The target is an IS110 family transposase from Actinomycetes, or possibly one domain of it. The site is a mostly helical surface where hydrophobic patches lie among charged side chains, and the binder is a 73-residue minibinder. Every structure and binding effect here is computed, not measured.

Target sequence: MLFIGDDWAEGHHDIEVEDDVGRRLARIRLPEGVEGLARLHEVVAEHLDPDSTGSSDLPEGAVVVGIETDRGVWVSALLACGYQVYAINPMSAARYRERHGTSGAKSDAGDAHVLAEIVRLDRGHHRQIAGDSPQVEALKLLARAHQGLIWDRTRHLQRMRSALREYFPAALTAFDNLAAPDTLALLRKAPDPDSAARLTTAQITAELARAHRRGELADGQLAHDRSFHRWVSI

Starting binder: MSLIDKLENLEKIDEIIDQLLKLLKRFYKKFDHDFDDDDDDDFDHSFEDLHKEVKKAVKNYKKKFKFNFDDDD

In silico complex, binder last:
């Protein structure tokens, strides 16, 4: 079971994800909108293990969210996907913060942590937002399709990571983000250690240049080049 | 099966996610504006169009992905 504190601000959400014993599994700032929702679904999938569910859908009651608002497309999308969402009164959050000695820390992480702790320990004293509103129903098909594809993607990445750990662990050491387009392009060219050992620096550079011309490389191309050269040099 | 087959499946998933992301961006922007103005005649029409596109994309994805995924396990 995951417990999420969502400290909403204009333009972004500060998120803390905790397990059932209060260990922080993730702390991240998400942009407002669809990209932020996609990233939230990825983080949830990484910590719930989609393979153990045998489904593309979020299990009932698996994720509980504490947020200080009860409105907006963000909340409606979470409800449509099967998240349990609790509206936390700002005064209650402030009182909880005061009792637990987080005074003077106006960091967004501190506020998200308070919301996560409230829904983990005390959610019975807060209002759960109803998931059957017309707004939630309007979003349900679209939001569930989006979440389900992200879960399936995460499942495939986990299986790829497990396979690489067994026969090609150097690939996991070389790349921070296995899902990055340039990482996938290089792995397609060098899917095993023997193939990787046969790649020349010129071949690596050519493959990265092709990925860049297709717009598959983003900011930080120099960092990716250095990481891949480090991998091949090992 | 092979890492190459897994990479091809992931590429197909990413293409459909990108298509849905574009549809979701259109919906999010329109939903947010219409909801604030309390005038949503265009909302119902745009919602039906988005639903048709999402249903098509999801159906195509499930057909392709279920075939590759179930056969590999």
């Amino acid at each position: 079971m995951l417990f999420i504190g969502d400290d909403w601000a204009e333009g972004h959400h500060d998120i803390e994800v905790e397990d059932d014993v209060g260990r922080r599994l993730a702390r991240i700032r998400l942009p407002e909108g669809v990209e932020g929702l996609a990233r939230l679904h990825e983080v949830v999938a990484e910590h719930l293990d989609p393979d153990s569910t045998g489904s593309s859908d979020l299990p009932e009651g698996a994720v509980v969210v504490g947020i200080e608002t009860d409105r907006g497309v963000w909340v409606s999308a979470l409800l449509a996907c099967g998240y349990q969402v609790y509206a936390i009164n700002p005064m209650s959050a402030a009182r909880y913060r005061e009792r637990h000695g987080t005074s003077g820390a106006k960091s967004d992480a501190g506020d998200a942590h308070v919301l996560a702790e409230i829904v983990r320990l005390d959610r019975g004293h807060h209002r759960q937002i109803a998931g059957d509103s017309p707004q939630v129903e309007a979003l349900k098909l679209l939001a569930r399709a989006h979440q389900g594809l992200i879960w399936d993607r995460t499942r495939h990445l986990q299986r790829m990571r497990s396979a690489l750990r067994e026969y090609f662990p150097a690939a996991l050491t070389a790349f921070d983000n296995l899902a990055a387009p340039d990482t996938l392009a290089l792995l397609r060219k060098a899917p095993d250690p023997d193939s990787a050992a046969r790649l020349t620096t010129a071949q690596i550079t050519a493959e990265l240049a092709r990925a860049h011309r297709r717009g598959e490389l983003a900011d930080g191309q120099l960092a990716h080049d250095r990481s891949f050269h480090r991998w091949v040099s090992i | 099966m092979s890492l190459i087959d897994k990479l091809e499946n992931l590429e197909k998933i990413d293409e459909i996610i990108d298509q849905l992301l574009k549809l979701l961006k259109r919906f999010y922007k329109k939903f947010d504006h219409d909801f604030d103005d309390d005038d949503d005649d265009d909302f119902d029409h745009s919602f039906e169009d988005l639903h048709k596109e999402v249903k098509k994309a999801v159906k195509n994805y499930k057909k392709k992905f279920k075939f590759n995924f179930d056969d590999d396990d």

The first trial makes Leu3Thr, Ile17Asn and Leu21Phe in the binder's first helix. Leu3 rests on target Met160 and Pro191, Ile17 on target Leu149, Ile150 and Arg153, and Leu21 on target Val34. The way I see it, this is a predicted loss for binding. No reliable pose emerges, so there are no new contacts to read, but making two hydrophobic contact residues polar is a plausible cause.

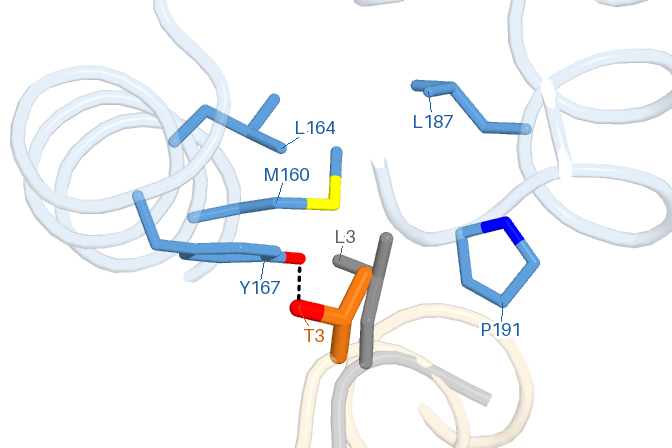
Leu3Thr near target Met160 and Pro191, with the old side chain gray, the new one orange and target residues blue. The close-ups each come from a single predicted structure, whose polar contacts are dashed; the text counts only contacts that most of the models share.

Trial 2 returns to the start with Glu8Asp and Leu20Met. Glu8 has no steady partner, while Leu20 lies against target Ala145, His146 and Leu149. Carrying these edits, the binder is predicted to bind better, and both stay. Asp8 forms a salt bridge with target Arg188, and Met20 keeps the same neighbors. The shorter acid may place its charge better, though flexible methionine could also help.

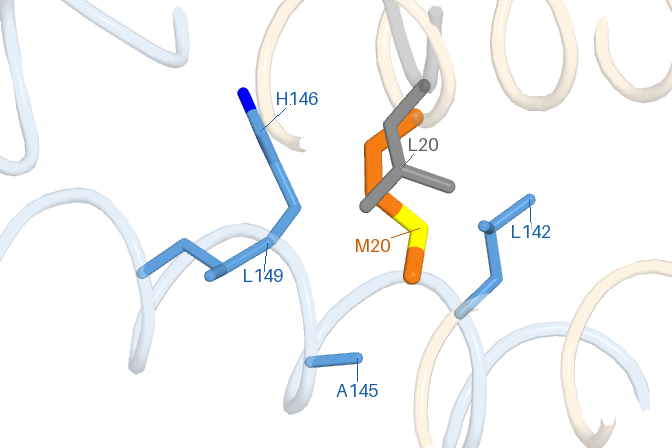
Leu20Met beside target Ala145, His146 and Leu149.

Trial 3 tries Glu11Asp and Phe35Met. Glu11 also pairs with target Arg188, and Phe35 touches target Gln135. Once these are introduced, the modelled binder is neither tighter nor weaker, so neither is kept. Asp11 preserves the salt bridge and Met35 only grazes Gln135, suggesting that either acid serves and the ring adds little.

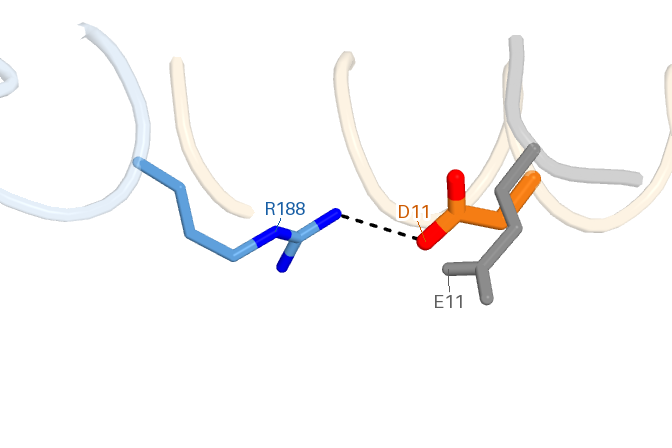
Glu11Asp with target Arg188.

Trial 4 combines Asp14Ala and Phe27Tyr. Asp14 has a salt bridge to target Arg153, and Phe27 sits on target Ala138, Leu139 and Leu142. With these edits, predicted affinity falls, and they are dropped. Tyr27 keeps its neighbors and adds a hydrogen bond to the Ala138 backbone, but Ala14 loses the arginine, as does binder Leu10. I suspect the missing polar partner for Arg153, though the tyrosine is never tested alone.

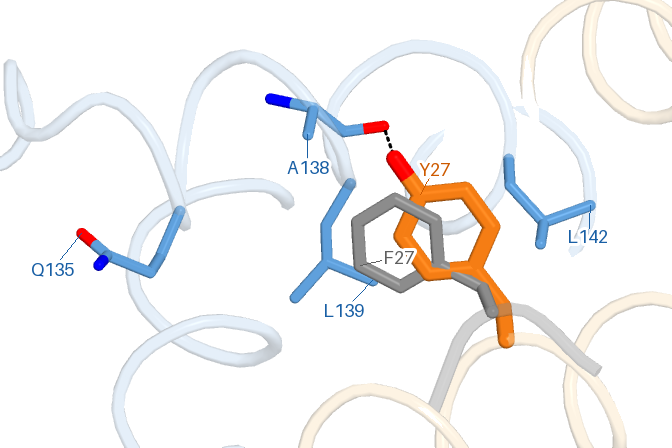
Phe27Tyr near target Ala138, Leu139 and Leu142.

Trial 5 makes Lys6Phe, Tyr28Phe and Asp72Phe. Lys6 touches target Met160, Tyr28 meets target Val34, Leu37, Val73 and Leu139, and Asp72 has no steady contact. Note that this set is expected to strengthen the complex, so it joins the best design so far. Phe6 spans target Arg159 and Met160, Phe28 settles against target Gly33, Val34, Val73 and Ala77, and Phe72 finds no partner here. Removing a charge and a hydroxyl from largely nonpolar surroundings may be what helps.

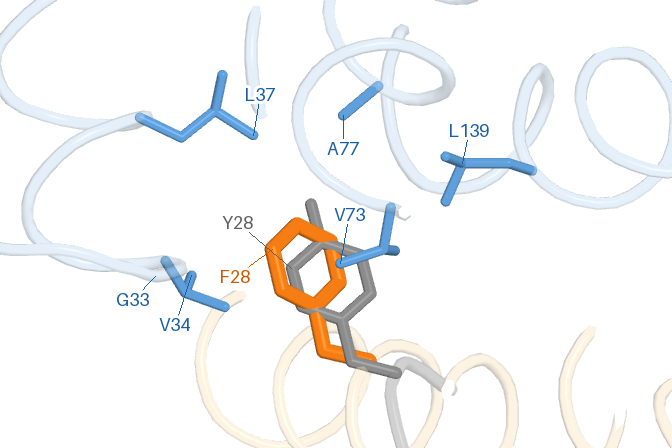
Tyr28Phe among target Gly33, Val34, Val73 and Ala77.

Trial 6 brings Asp14Asn, Phe27Leu and Asp71Trp. Asp14 holds target Arg153, Phe27 covers target Ala138, Leu139 and Leu142, and Asp71 has no regular partner. I read the prediction as a non-event, and the edits are set aside. Asn14 hydrogen-bonds to Arg153 and the target Ala179 backbone, Leu27 keeps both leucines, and Trp71 spreads over target Ser56, Ala145, Gly148, Leu149 and Asp152. Losses elsewhere, including binder Tyr61's hydrogen bond to Asp152, may offset the new surface.

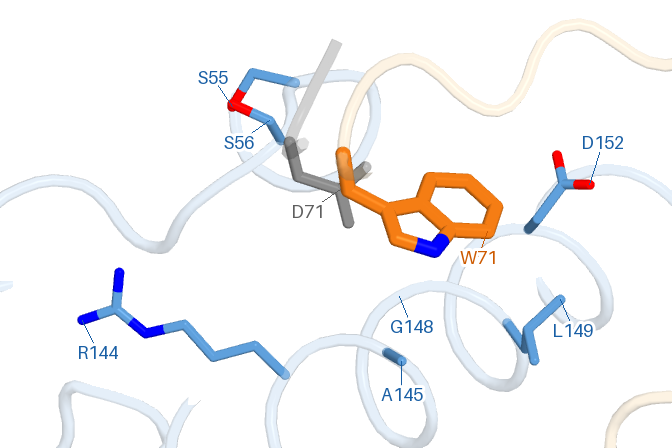
Asp71Trp near target Ser56, Ala145, Gly148, Leu149 and Asp152.

Trial 7 pairs Asp14Gln, again at the Arg153 salt bridge, with Phe31Val, whose original ring touches target Gly72, Val73, Ser76 and Gln135. So edited, the binder is predicted to bind like the best design so far, which stands. Gln14 hydrogen-bonds to Arg153, and Val31 retains Val73 and Gln135. A neutral polar partner seems enough for this arginine.

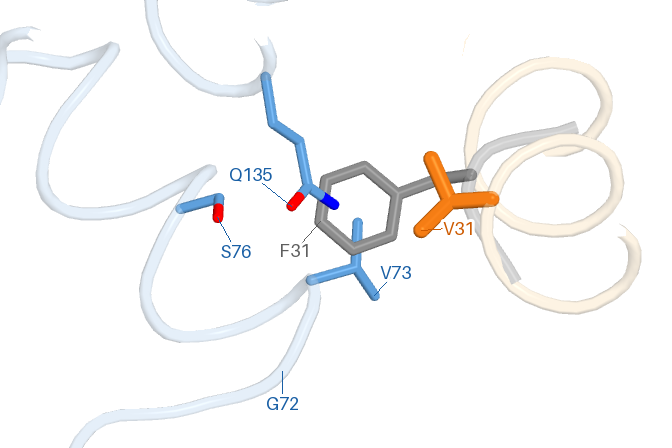
Phe31Val near target Gly72, Val73, Ser76 and Gln135.

Trial 8 makes Met1Pro, Lys55Arg and Ala57Leu. Only Lys55 has a steady contact, with target Leu141. Once these are in, the modelled binder becomes tighter, and all are carried forward. Arg55 still lies on Leu141, while Pro1 and Leu57 stay off the target. Small shifts appear elsewhere, such as binder His51 reaching target Leu142, but the contacts do not really explain the gain.

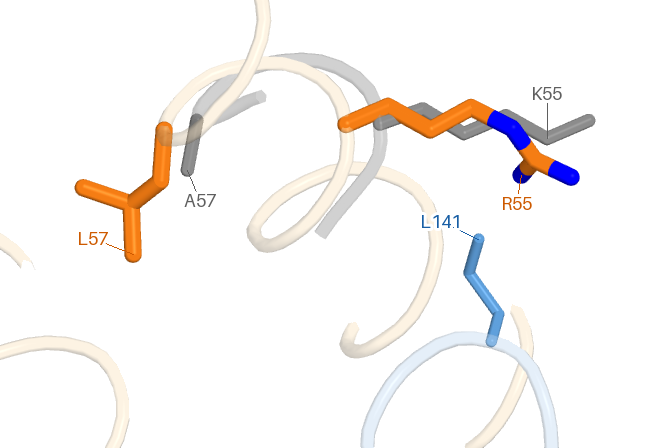
Lys55Arg and Ala57Leu, shown with target Leu141.

Trial 9 tests Asp8Ala, Met20Ile and Phe43Tyr. Asp8 pairs with target Arg188, Met20 contacts target His146 and Leu149, and Phe43 brushes target Ala138. With this set, computed affinity drops, and it is discarded. Ile20 keeps its partners, but Ala8 and Tyr43 have none, and binder Ile4 and Leu7 lose their packing and backbone hydrogen bond, respectively, with Arg188. A looser hold around that arginine is the likeliest reason.

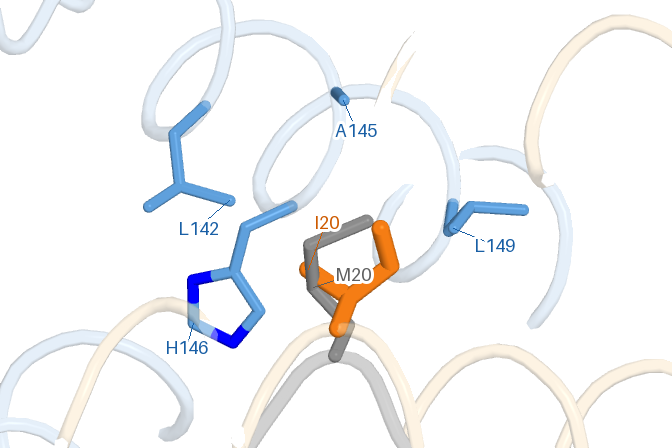
Met20Ile beside target His146 and Leu149.

Trial 10 makes Leu3Phe, Ile13Val and His51Ser. Leu3 meets target Met160, Leu164 and Pro191, and Ile13 meets target Asp152, Arg153 and His156. His51, on the second helix, sits against target Ala138, Leu141 and Leu142 and hydrogen-bonds to the Ala138 backbone. These edits are expected to weaken the complex greatly and are not kept. Phe3 adds target Leu187, but Val13 and Ser51 hardly reach the target, and the Ala138 hydrogen bond disappears. Shortening those two side chains probably leaves gaps under both helices, though the blame cannot be divided.

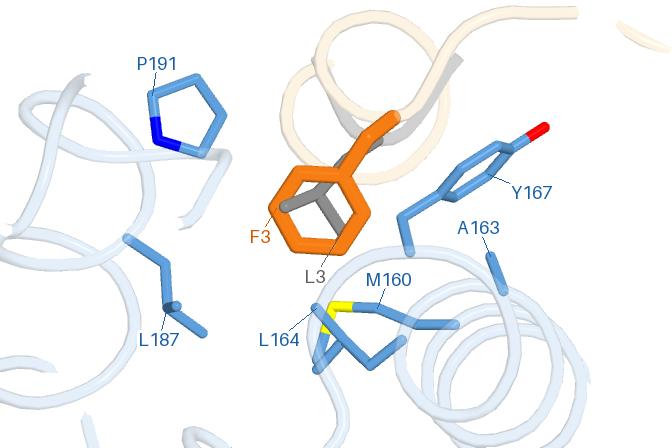
Leu3Phe among target Met160, Leu164, Leu187 and Pro191.

Trial 11 tries Asp8Asn and Phe67Leu. Asp8 is salt-bridged to target Arg188, and Phe67, in the binder's tail, touches target His156. As I see it, predicted binding is much the same, so the best design so far remains. Leu67 loses contact, while Asn8 hydrogen-bonds to Arg188. Set beside the alanine variant, this suggests that reaching the arginine matters more than carrying a charge.

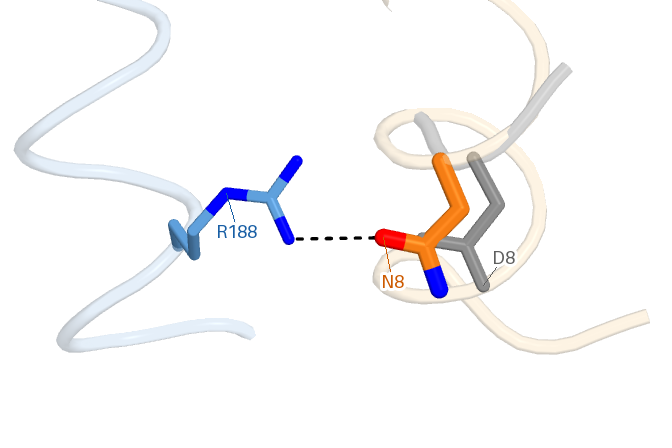
Asp8Asn with target Arg188.

Trial 12 combines Asp14Glu, Phe31Tyr and Phe67Gln. Asp14 pairs with target Arg153, Phe31 contacts target Val73, Ser76 and Gln135, and Phe67 touches target His156. Carrying these, the binder is predicted to bind about as before, and none is retained. Glu14 keeps the salt bridge, Tyr31 adds a hydrogen bond to Ser76, and Gln67 comes away. The new bond may merely replace one to water.

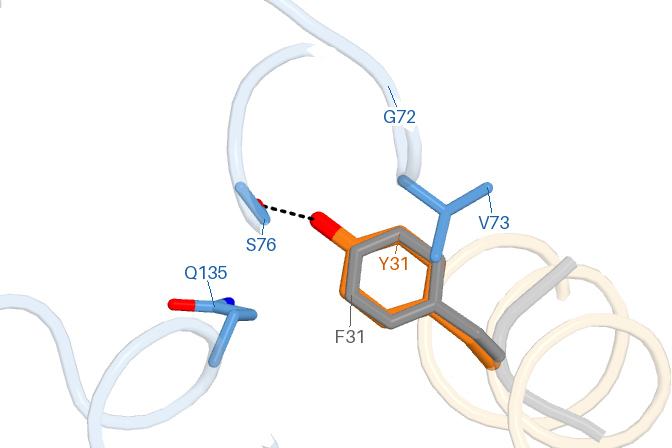
Phe31Tyr near target Val73, Ser76 and Gln135.

Trial 13 revisits Phe31Val, now with Phe35Glu. Both rings touch target Gln135, and Phe31 also meets target Val73 and Ser76. Once they are replaced, the binder becomes tighter in the prediction, and both edits stay. Val31 touches only Val73 and binder Glu35 has no steady contact, while binder Phe6, Met20 and Phe27 pick up target Ala163, Leu142 and Val73, respectively. Less bulk may let the helix seat better, but Phe31Val brought no gain alongside Asp14Gln, so it cannot simply take the credit.

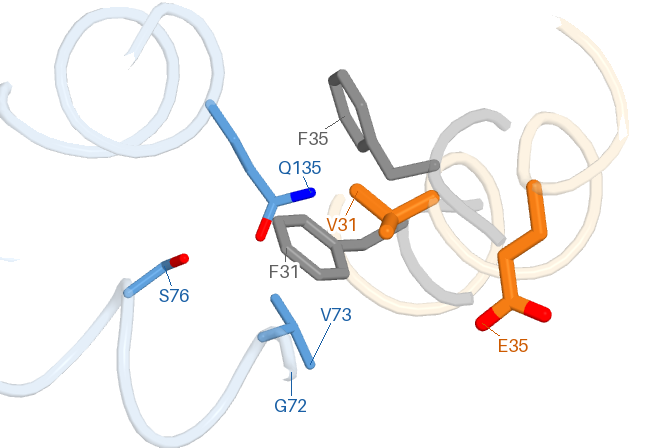
Phe31Val and Phe35Glu near target Val73, Ser76 and Gln135.

Trial 14 makes Ile16Phe and Leu21Ala. Ile16 rests on target Leu149, and Leu21 on target Val34. With these introduced, predicted affinity rises, and they are carried forward. Both new residues only skim the target, while binder Leu10, Tyr61 and Phe65 gain contact with target Met160, Asp152 and His156, respectively. Other contacts are lost, so the cause is unclear, although alanine's liking for helices might contribute.

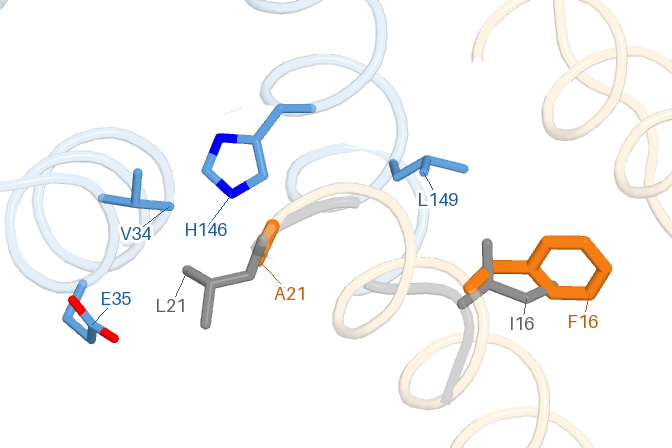
Leu21Ala and Ile16Phe near target Val34, His146 and Leu149.

Trial 15 tests Arg55Tyr and Asn68Tyr. Arg55 lies on target Leu141, and Asn68 brushes target Gly54 and Ser55. The pair is expected to leave the complex essentially unchanged and is not adopted. Tyr55 keeps Leu141 and Tyr68 rests on Gly54, but binder Phe69 leaves target Leu141 and Ala145. The tail appears to trade one contact for another.

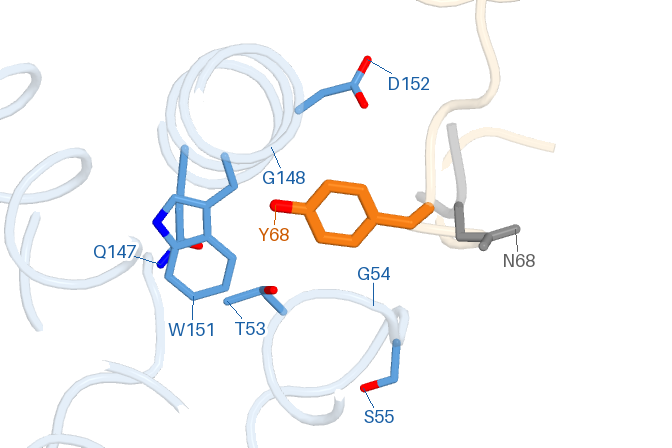
Asn68Tyr near target Gly54 and Ser55.

The overall best is the design from trial 14, which has a confidently modelled interface and is predicted to bind far better than the start.

Final binder: PSLIDFLDNLEKIDEFIDQMAKLLKRFFKKVDHDEDDDDDDDFDHSFEDLHKEVRKLVKNYKKKFKFNFDDFD

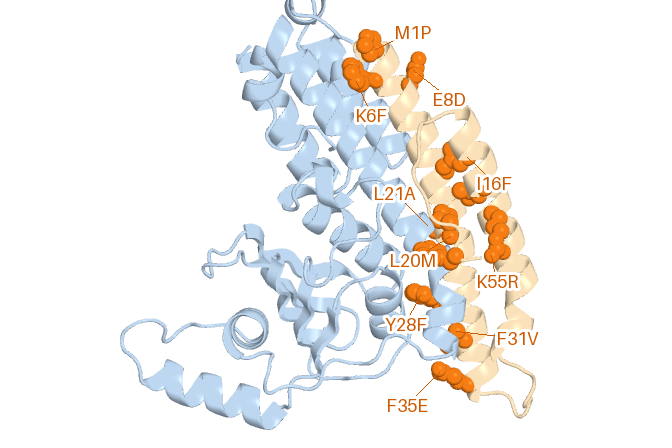
The final complex, with the target pale blue, the binder pale orange and side chains that differ from the start as orange spheres.

For this target, the predictions favor a long hydrophobic stripe on the binder's first helix. Leu3, Ile4, Phe6, Leu7 and Leu10 cover the area around target Met160, Leu187 and Pro191. Ile13, Ile17 and Met20 follow the target helix past His156, Arg153 and Leu149, and Leu24, Phe27 and Phe28 fill the region around target Leu142, Val34 and Val73. The second helix adds His51, with its hydrogen bond to the target Ala138 backbone, Val54 against target Leu141 and Leu142, and Tyr61 bonded to target Asp152.

Beside that stripe, the predictions favor acids or amides that reach the target's arginines: binder position 8 for Arg188, supported by an acid at 11, and position 14 for Arg153. Binder positions 21, 31 and 35 do not seem to need large hydrophobic side chains, and extra tail contacts bring no clear predicted benefit. Since edits always came in groups, the cautions are inferences: avoid alanine at 8 or 14, polar residues at 3 and 17, and shorter side chains at 13 and 51.